Antibody Fv variants against a plasmid maintenance system killer protein

The target is a plasmid maintenance system killer protein from Pasteurellaceae. The site addressed by the antibody Fv is a mostly helical surface with adjoining loops.

Target sequence: MIMHFACPDTKRFFNGERFVRFISCERLAIRKLQQLNAATSLEFLTKLPNNKLETTLYNHVSYYNLKINEQWSLLFLWDHNSPTDVKLVDMKEV

Starting Fv: VH: EVQLVQSGAEVKKPGSSVKVSCKASGGTFSDSAISWVRQAPGQGLEWMGGINLFIGIINYAQKFQGRVTITADESTSTAYMELSSLRSEDTAVYYCARRIVGYFRRGDTQASWGQGTLVTVSS VL: NFMLTQPHSVSESPGKTVTISCTRSSGSISSNDVYWYQQRPGSAPTTVIYRNDKRPSGVPDRFSGSIDSSSNSASLTISGLKTEDEADYYCQSSQFNNLILVFGGGTKLTVL

Predicted structure:
Amino acid sequence: MIMHFACPDTKRFFNGERFVRFISCERLAIRKLQQLNAATSLEFLTKLPNNKLETTLYNHVSYYNLKINEQWSLLFLWDHNSPTDVKLVDMKEV
Amino acid sequence: EVQLVQSGAEVKKPGSSVKVSCKASGGTFSDSAISWVRQAPGQGLEWMGGINLFIGIINYAQKFQGRVTITADESTSTAYMELSSLRSEDTAVYYCARRIVGYFRRGDTQASWGQGTLVTVSS
Amino acid sequence: NFMLTQPHSVSESPGKTVTISCTRSSGSISSNDVYWYQQRPGSAPTTVIYRNDKRPSGVPDRFSGSIDSSSNSASLTISGLKTEDEADYYCQSSQFNNLILVFGGGTKLTVL
Repeated sequence: MIMHFACPDTKRFFNGERFVRFISCERLAIRKLQQLNAATSLEFLTKLPNNKLETTLYNHVSYYNLKINEQWSLLFLWDHNSPTDVKLVDMKEV
Repeated sequence: EVQLVQSGAEVKKPGSSVKVSCKASGGTFSDSAISWVRQAPGQGLEWMGGINLFIGIINYAQKFQGRVTITADESTSTAYMELSSLRSEDTAVYYCARRIVGYFRRGDTQASWGQGTLVTVSS
Repeated sequence: NFMLTQPHSVSESPGKTVTISCTRSSGSISSNDVYWYQQRPGSAPTTVIYRNDKRPSGVPDRFSGSIDSSSNSASLTISGLKTEDEADYYCQSSQFNNLILVFGGGTKLTVL
């Protein structure tokens, strides 16, 4: 279960608020967020179809990265068997 | 309108297997969570397992782990439940139930139920 | 890992109000949405309440659902009882973000 989000927009989006800037990825982004929320381990995420768990450097911190498409990724940390610091990120702006 | 149509009644011998189908029409199949629920004569509803097609996850009730297999074919909008090593206690009506699980789909959300499939296990 | 407990049977006269309880044994009733199903004899279940208190289209407004955190329970209330309401009623909740479903034992409603 997601313990906390890195930004209010990602939290509001996960809870059902629609954002114009997310429209092109919203179905797949919500799918990945719900998979992340259901995860009991990092291994669980890697066993799901079309999931490749990578790492990326973001603001000098190494995040786990679930790629959504060529533009968007879901970045998070992992603590106490839970996803933490979860954010939906436009990788073109990094 | 979402409708679920199940395969017909079956009579089986102990030790055999049964595979029940559940064809969905209406709505978007890949947004579905489909559960399999059985009801023995005079008894309540018992969850056997389910498939969440939106996130790609299958779960089984512990009681049925190892005997039940749940699958889906998105091209035909059909879910399947197979129960192996049948015993007389498995005589029941087997239901599929569907709900929409896509979070942005307002007006989701009542479960739609199939008509049920009677499986009789007798020697 | 929890159970949902319902009364085995309830009865009431036409025109009156009945409330069917659904008590969760561990963890909070508010942690997951509660559904209510009606099953008439020989028929498949149908949904009368979803997500705690919402009615599907076609379900009369005399059906209502509620959550009570202090008693850790959900309730189905049927006002203006009609003989057609005679059925079995099941509550259902879930575990692990709706991945595992839990059903109550069911309640037989008799309308006398």

The site includes target Arg27, Ile30, Arg31, Gln34 and Gln35, flanked by residues such as Phe13, Arg18, Phe44 and Leu48. Antibody residues are labelled heavy or light and numbered sequentially along each chain. All structures, and all gains, losses and neutral effects, are computed rather than measured.

The first mutant changes heavy serine 30 to glutamine, phenylalanine 54 to glutamate and phenylalanine 104 to alanine. Originally, heavy Ser30 hydrogen-bonds to target Arg27, heavy Phe54 lies against target Arg27, Ile30, Arg31 and Gln34, and heavy Phe104 covers target Phe13, Gly16, Glu17, Arg18 and Ile30. The combination likely disfavors complex formation strongly. No reliable bound structure emerges. Losing both rings is a plausible cause, although the individual effects cannot be separated.

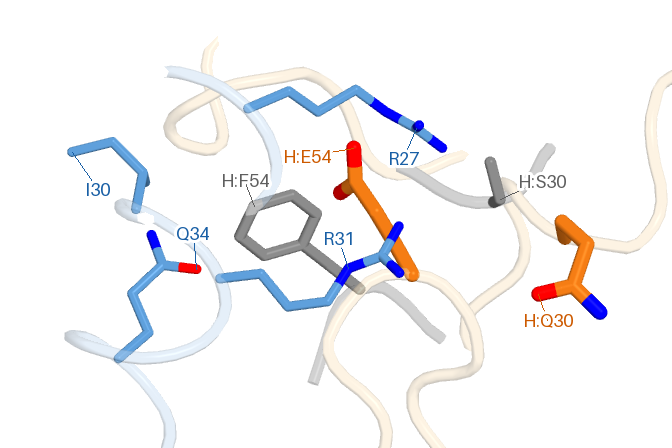
Heavy Phe54 to glutamate and Ser30 to glutamine near target Arg27, Ile30, Arg31 and Gln34, with old side chains gray, new ones orange and target residues blue. Throughout, dashed lines are the polar contacts of just the one model drawn; only those that persist from model to model count as bonds in the text.

Heavy phenylalanine 104 to tyrosine adds a hydroxyl to the CDR-H3 ring that spans target Phe13 and Ile30. Applied to the starting Fv, it is predicted to be neutral for binding and is not kept. The tyrosine retains only target Gly16 and Ile30, suggesting some latitude in how this ring sits.

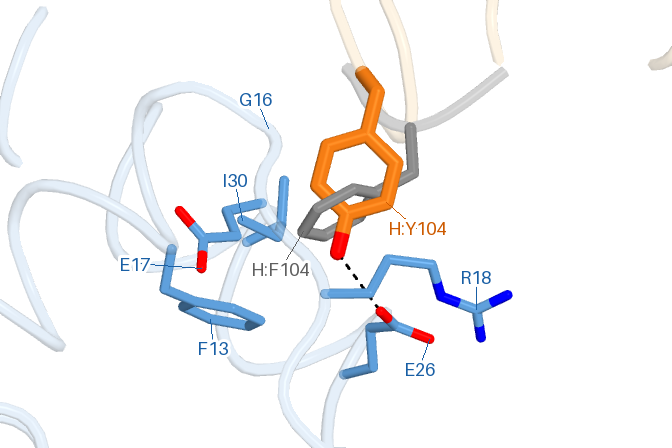
Heavy Phe104 to tyrosine, with target Phe13, Gly16, Arg18 and Ile30.

Heavy phenylalanine 54 to tryptophan enlarges the CDR-H2 residue that rests on the target helix and makes a backbone hydrogen bond with target Arg31. Compared with the starting Fv, this is predicted to reduce affinity. The complex cannot be placed with confidence, perhaps because the larger ring fits poorly.

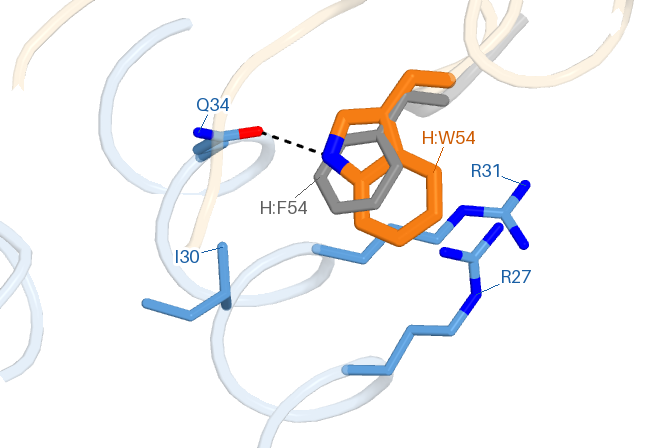
Heavy Phe54 to tryptophan, with target Arg27, Ile30, Arg31 and Gln34.

Light glutamine 95 to aspartate alters a CDR-L3 residue with no persistent target contact. Given this mutation, binding is expected to improve, and the mutant becomes the current lead. The aspartate also stays off the target, but neighboring light Phe96 now meets target Met1, so the benefit may come through the shape of the loop.

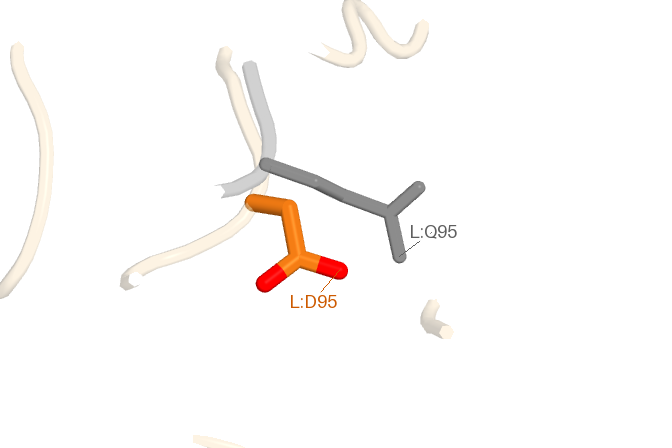
Light Gln95 to aspartate, with no target residue near enough to show.

Heavy glycine 56 to glutamate adds a side chain where CDR-H2 grazes target Leu48. The complex is predicted to form about as readily as with the current lead, which stays in place. The glutamate reaches target Pro49, apparently for little net gain.

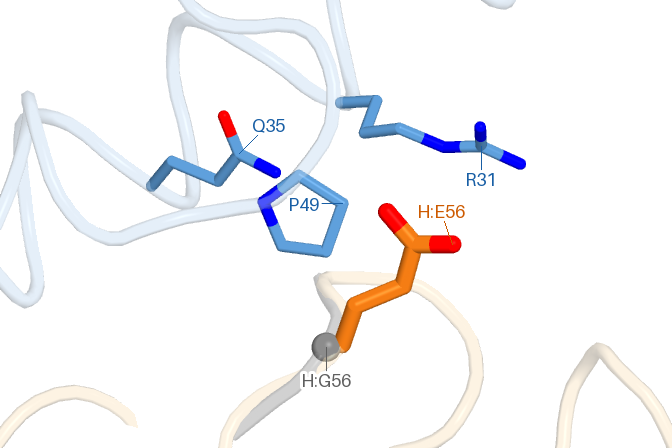
Heavy Gly56 to glutamate, with target Arg31, Gln35 and Pro49.

The next mutant combines heavy aspartate 31 to glutamine, heavy phenylalanine 54 to tyrosine and light phenylalanine 96 to tryptophan. The old residues respectively form a salt bridge with target Arg27, rest on the target helix and touch target Met1. Together, the mutations likely disfavor complex formation by a wide margin. Without a dependable structure, no single one can be blamed from this mutant alone.

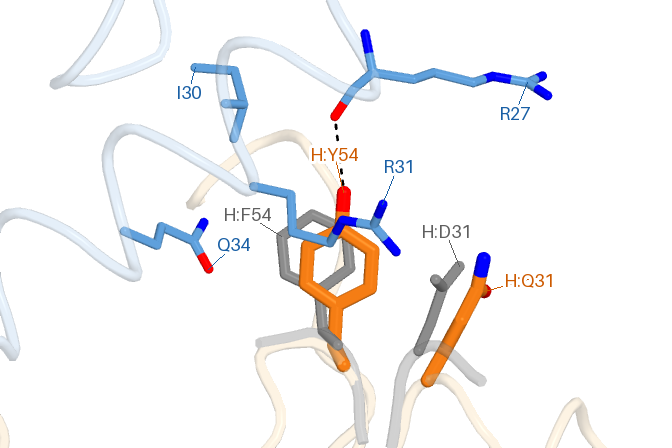
Heavy Phe54 to tyrosine and Asp31 to glutamine, with target Arg27, Ile30, Arg31 and Gln34.

Heavy phenylalanine 54 to leucine replaces the ring against target Arg27, Ile30, Arg31 and Gln34 with a branched aliphatic group. Applied to the current lead, it is predicted to be highly detrimental to binding. The bound arrangement is uncertain. Hydrophobicity alone seems insufficient, possibly because a flat ring lies better along the arginine side chains.

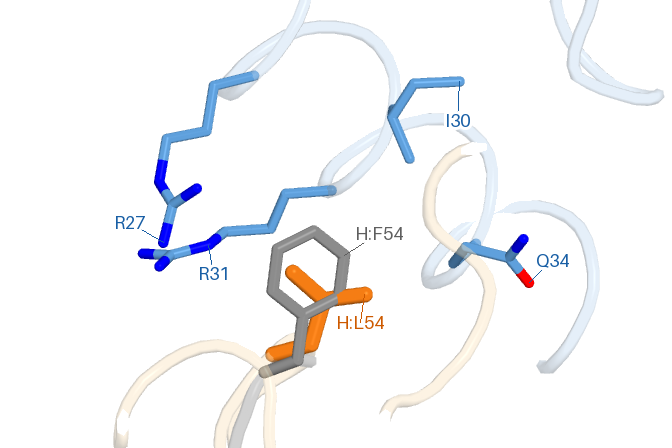
Heavy Phe54 to leucine, with target Arg27, Ile30, Arg31 and Gln34.

Another mutant carries heavy phenylalanine 54 to arginine, heavy isoleucine 57 to leucine and light phenylalanine 96 to valine, at positions touching the target's helix, Phe44 and Met1, respectively. Compared with the current lead, it is predicted to reduce affinity greatly. No trustworthy complex results. A positive charge beside target Arg27 and Arg31 may be repelled, though the other mutations could contribute.

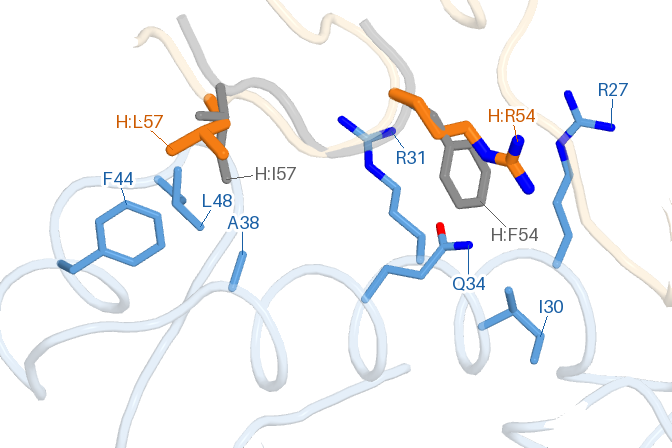
Heavy Phe54 to arginine and Ile57 to leucine, with target Arg27, Arg31, Phe44 and Leu48.

Light phenylalanine 96 to tyrosine modifies the ring that touches target Met1. It likely leaves complex formation unaffected and is not carried forward. The contact persists, suggesting room for the hydroxyl.

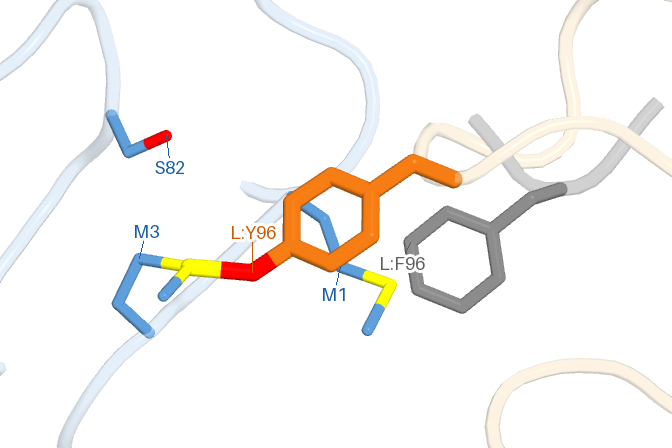
Light Phe96 to tyrosine, with target Met1, Met3 and Ser82.

Heavy phenylalanine 54 to tyrosine, now alone, adds a hydroxyl to the ring beside target Ile30 and Arg31. Binding is expected to be greatly diminished. The Fv finds no well-defined placement, perhaps because this spot cannot accommodate the extra polar group. This mutation could by itself account for the predicted loss in the earlier triple mutant containing it.

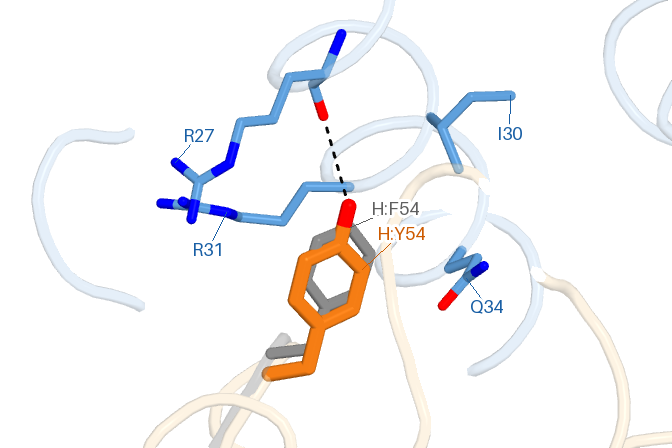
Heavy Phe54 to tyrosine, with target Arg27, Ile30, Arg31 and Gln34.

Heavy phenylalanine 54 to glutamine exchanges the same helix-facing ring for a flexible amide. Upon this mutation, the complex is predicted to form far less readily. New contacts cannot be assigned, but the result is consistent with a need for a nonpolar ring of a particular size.

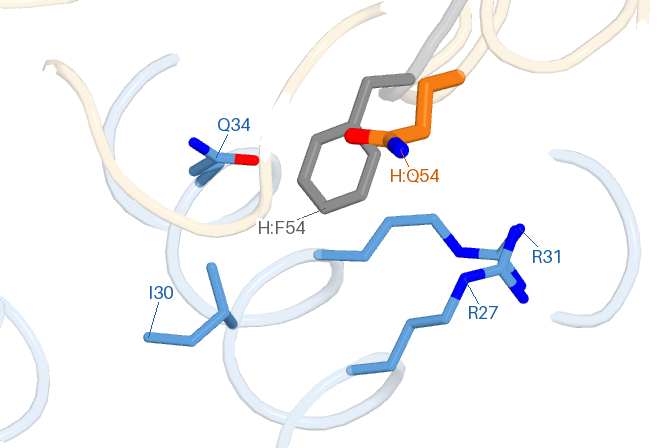
Heavy Phe54 to glutamine, with target Arg27, Ile30, Arg31 and Gln34.

Heavy arginine 105 to lysine conserves the charge of a CDR-H3 residue lacking stable target contact. It likely has little effect on complex formation, and the current lead stands. The lysine approaches the similarly charged target Arg18 without an evident penalty.

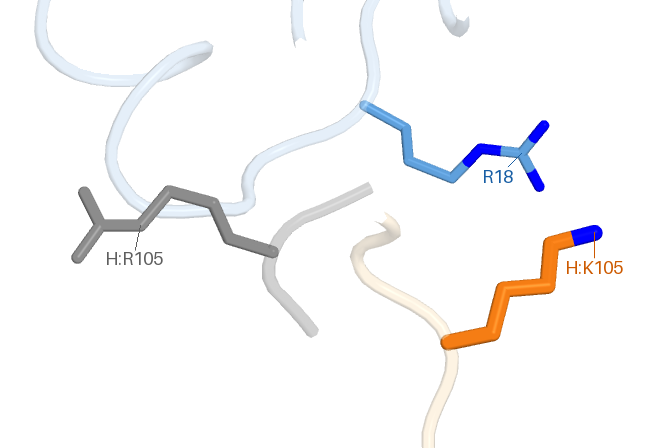
Heavy Arg105 to lysine near target Arg18, with the old Fv overlaid on the new pose.

Heavy isoleucine 57 to leucine, tyrosine 103 to phenylalanine and arginine 105 to lysine come together next. Beforehand, heavy Ile57 touches target Phe44, heavy Tyr103 touches target Glu26, and heavy Arg105 has no regular partner on the target. The set is predicted to be neutral for binding and is not adopted. The leucine keeps target Phe44, the phenylalanine meets target Ile30, and the lysine makes no lasting contact. These positions appear to tolerate conservative exchanges.

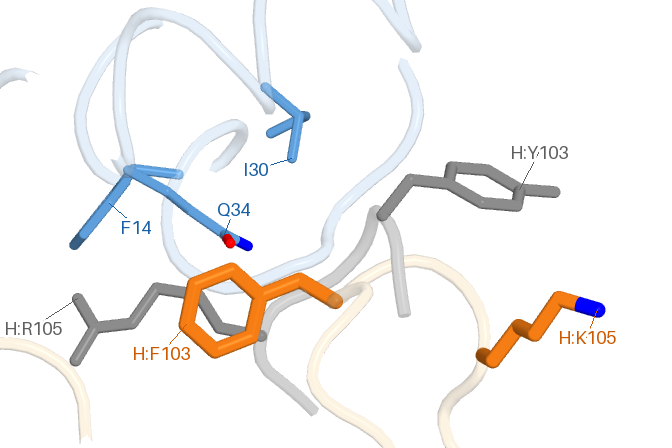
Heavy Tyr103 to phenylalanine and Arg105 to lysine near target Phe14, Ile30 and Gln34, with the old Fv overlaid on the new pose.

Heavy phenylalanine 104 to tyrosine recurs in the current lead, where the ring contacts target Arg18, Glu26 and Ile30. It is predicted to preserve affinity and is again left out. The tyrosine holds these contacts and adds target Gly16, so either ring seems to serve.

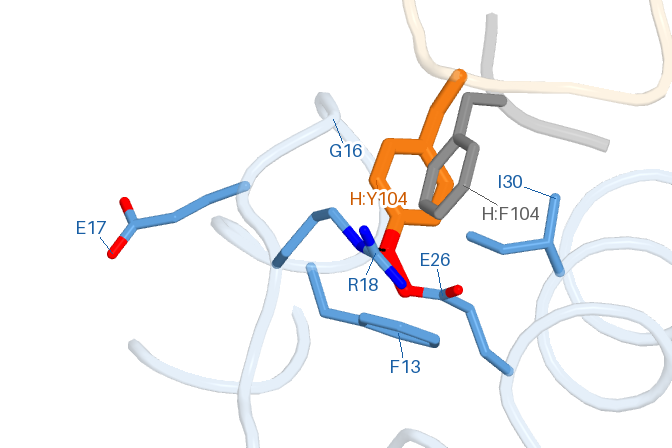
Heavy Phe104 to tyrosine, with target Gly16, Arg18, Glu26 and Ile30.

Heavy glycine 102 to aspartate changes a CDR-H3 residue that only brushes target Gln34. Improved binding is expected, and this mutant becomes the current lead. The aspartate has no consistent target contact, while target Gln34 now packs against heavy Tyr103 instead of heavy Phe54 and Ile55. A stiffer loop or longer-range attraction to the site's arginines might be responsible.

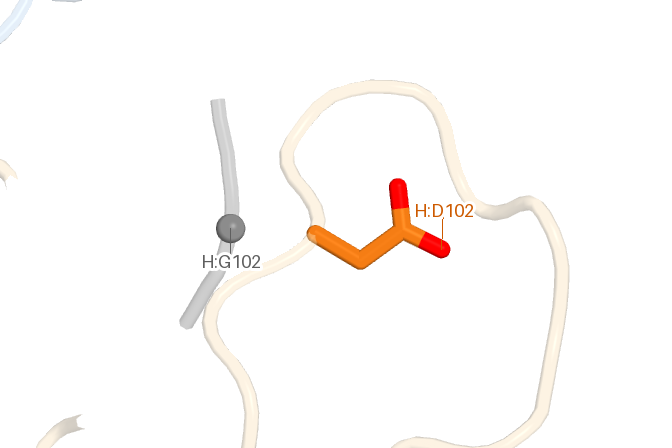
Heavy Gly102 to aspartate, with no target residue near enough to show.

Heavy glycine 56 to glutamate returns in this background, where the glycine still skims target Leu48. The complex is predicted to form about as readily, leaving the current lead unchanged. As before, the new contact with target Pro49 seems to add little.

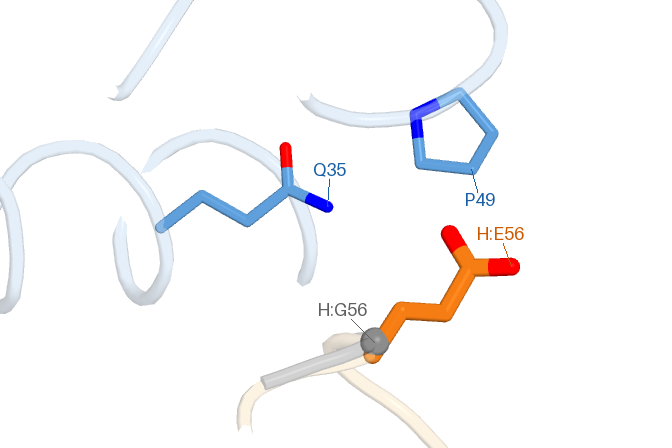
Heavy Gly56 to glutamate, with target Gln35 and Pro49.

Heavy aspartate 31 to tryptophan replaces the CDR-H1 carboxylate paired with target Arg27. This likely disfavors complex formation. The tryptophan lies against the same arginine, but that packing apparently does not make up for the salt bridge.

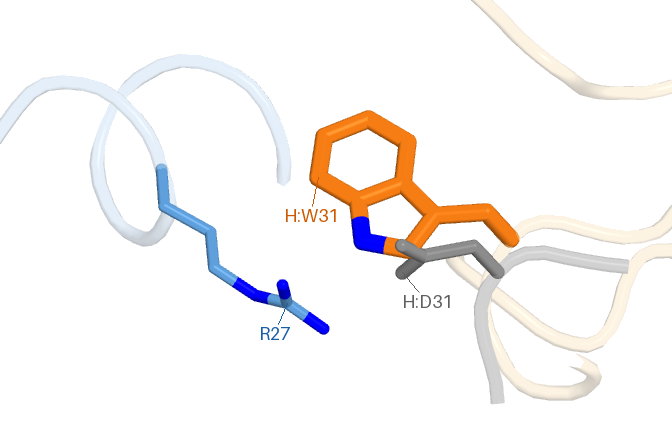
Heavy Asp31 to tryptophan, with target Arg27.

A further mutant joins heavy glycine 56 to glutamate, heavy isoleucine 58 to threonine and light leucine 101 to alanine. The glycine lightly touches target Leu48, and the others have no sustained target contact. Applied to the current lead, the combination is predicted to be beneficial for binding and is retained. Heavy Glu56 meets target Pro49, heavy Ile55 regains target Gln34 and heavy Ile57 gains target Gln35, while light Phe96 leaves target Met1. Since the glutamate alone appears neutral, the gain probably involves one or both of the other mutations, perhaps through a resettling of CDR-H2.

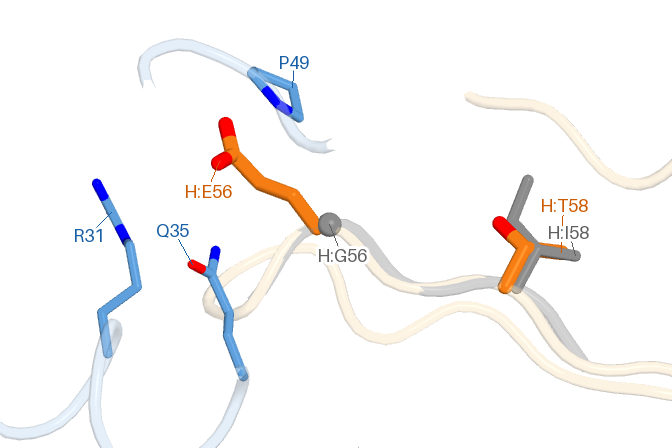
Heavy Gly56 to glutamate and Ile58 to threonine, with target Arg31, Gln35 and Pro49.

This mutant is the best overall, with a confidently modelled interface and predicted binding far better than that of the starting Fv. It carries heavy Glu56, Thr58 and Asp102 with light Asp95 and Ala101.

Final Fv: VH: EVQLVQSGAEVKKPGSSVKVSCKASGGTFSDSAISWVRQAPGQGLEWMGGINLFIEITNYAQKFQGRVTITADESTSTAYMELSSLRSEDTAVYYCARRIVDYFRRGDTQASWGQGTLVTVSS VL: NFMLTQPHSVSESPGKTVTISCTRSSGSISSNDVYWYQQRPGSAPTTVIYRNDKRPSGVPDRFSGSIDSSSNSASLTISGLKTEDEADYYCQSSDFNNLIAVFGGGTKLTVL

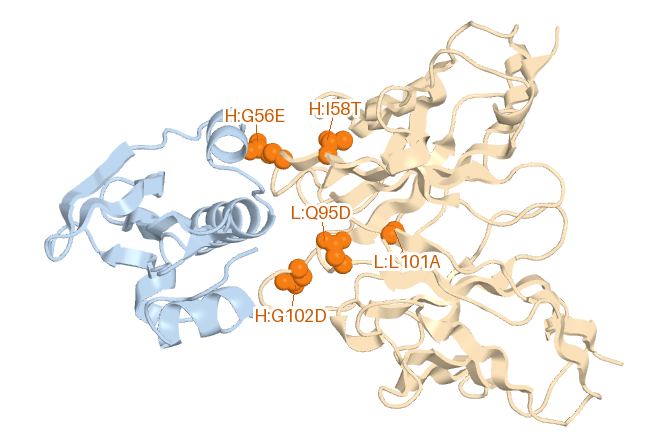
The final complex, with the target pale blue, the Fv pale orange and side chains that differ from the start as orange spheres.

Overall, the predictions favor an interface carried by the heavy chain. They call for phenylalanine at heavy 54, against target Arg27, Ile30 and Arg31, and aspartate at heavy 31, paired with target Arg27. Aliphatic side chains at heavy 55 and 57 cover target Gln34, Gln35, Phe44 and Leu48. Aromatic rings at heavy 103 and 104 meet target Ile30, with either phenylalanine or tyrosine tolerated, and light Asn97 adds a hydrogen bond to target Gln34.

Around this core, the predictions favor aspartates at light 95 and heavy 102, which seem to act indirectly, and heavy Glu56, heavy Thr58 and light Ala101 as a set. They argue against trading the salt bridge at heavy 31 for bulk and, most of all, against replacing heavy Phe54, even with another aromatic residue.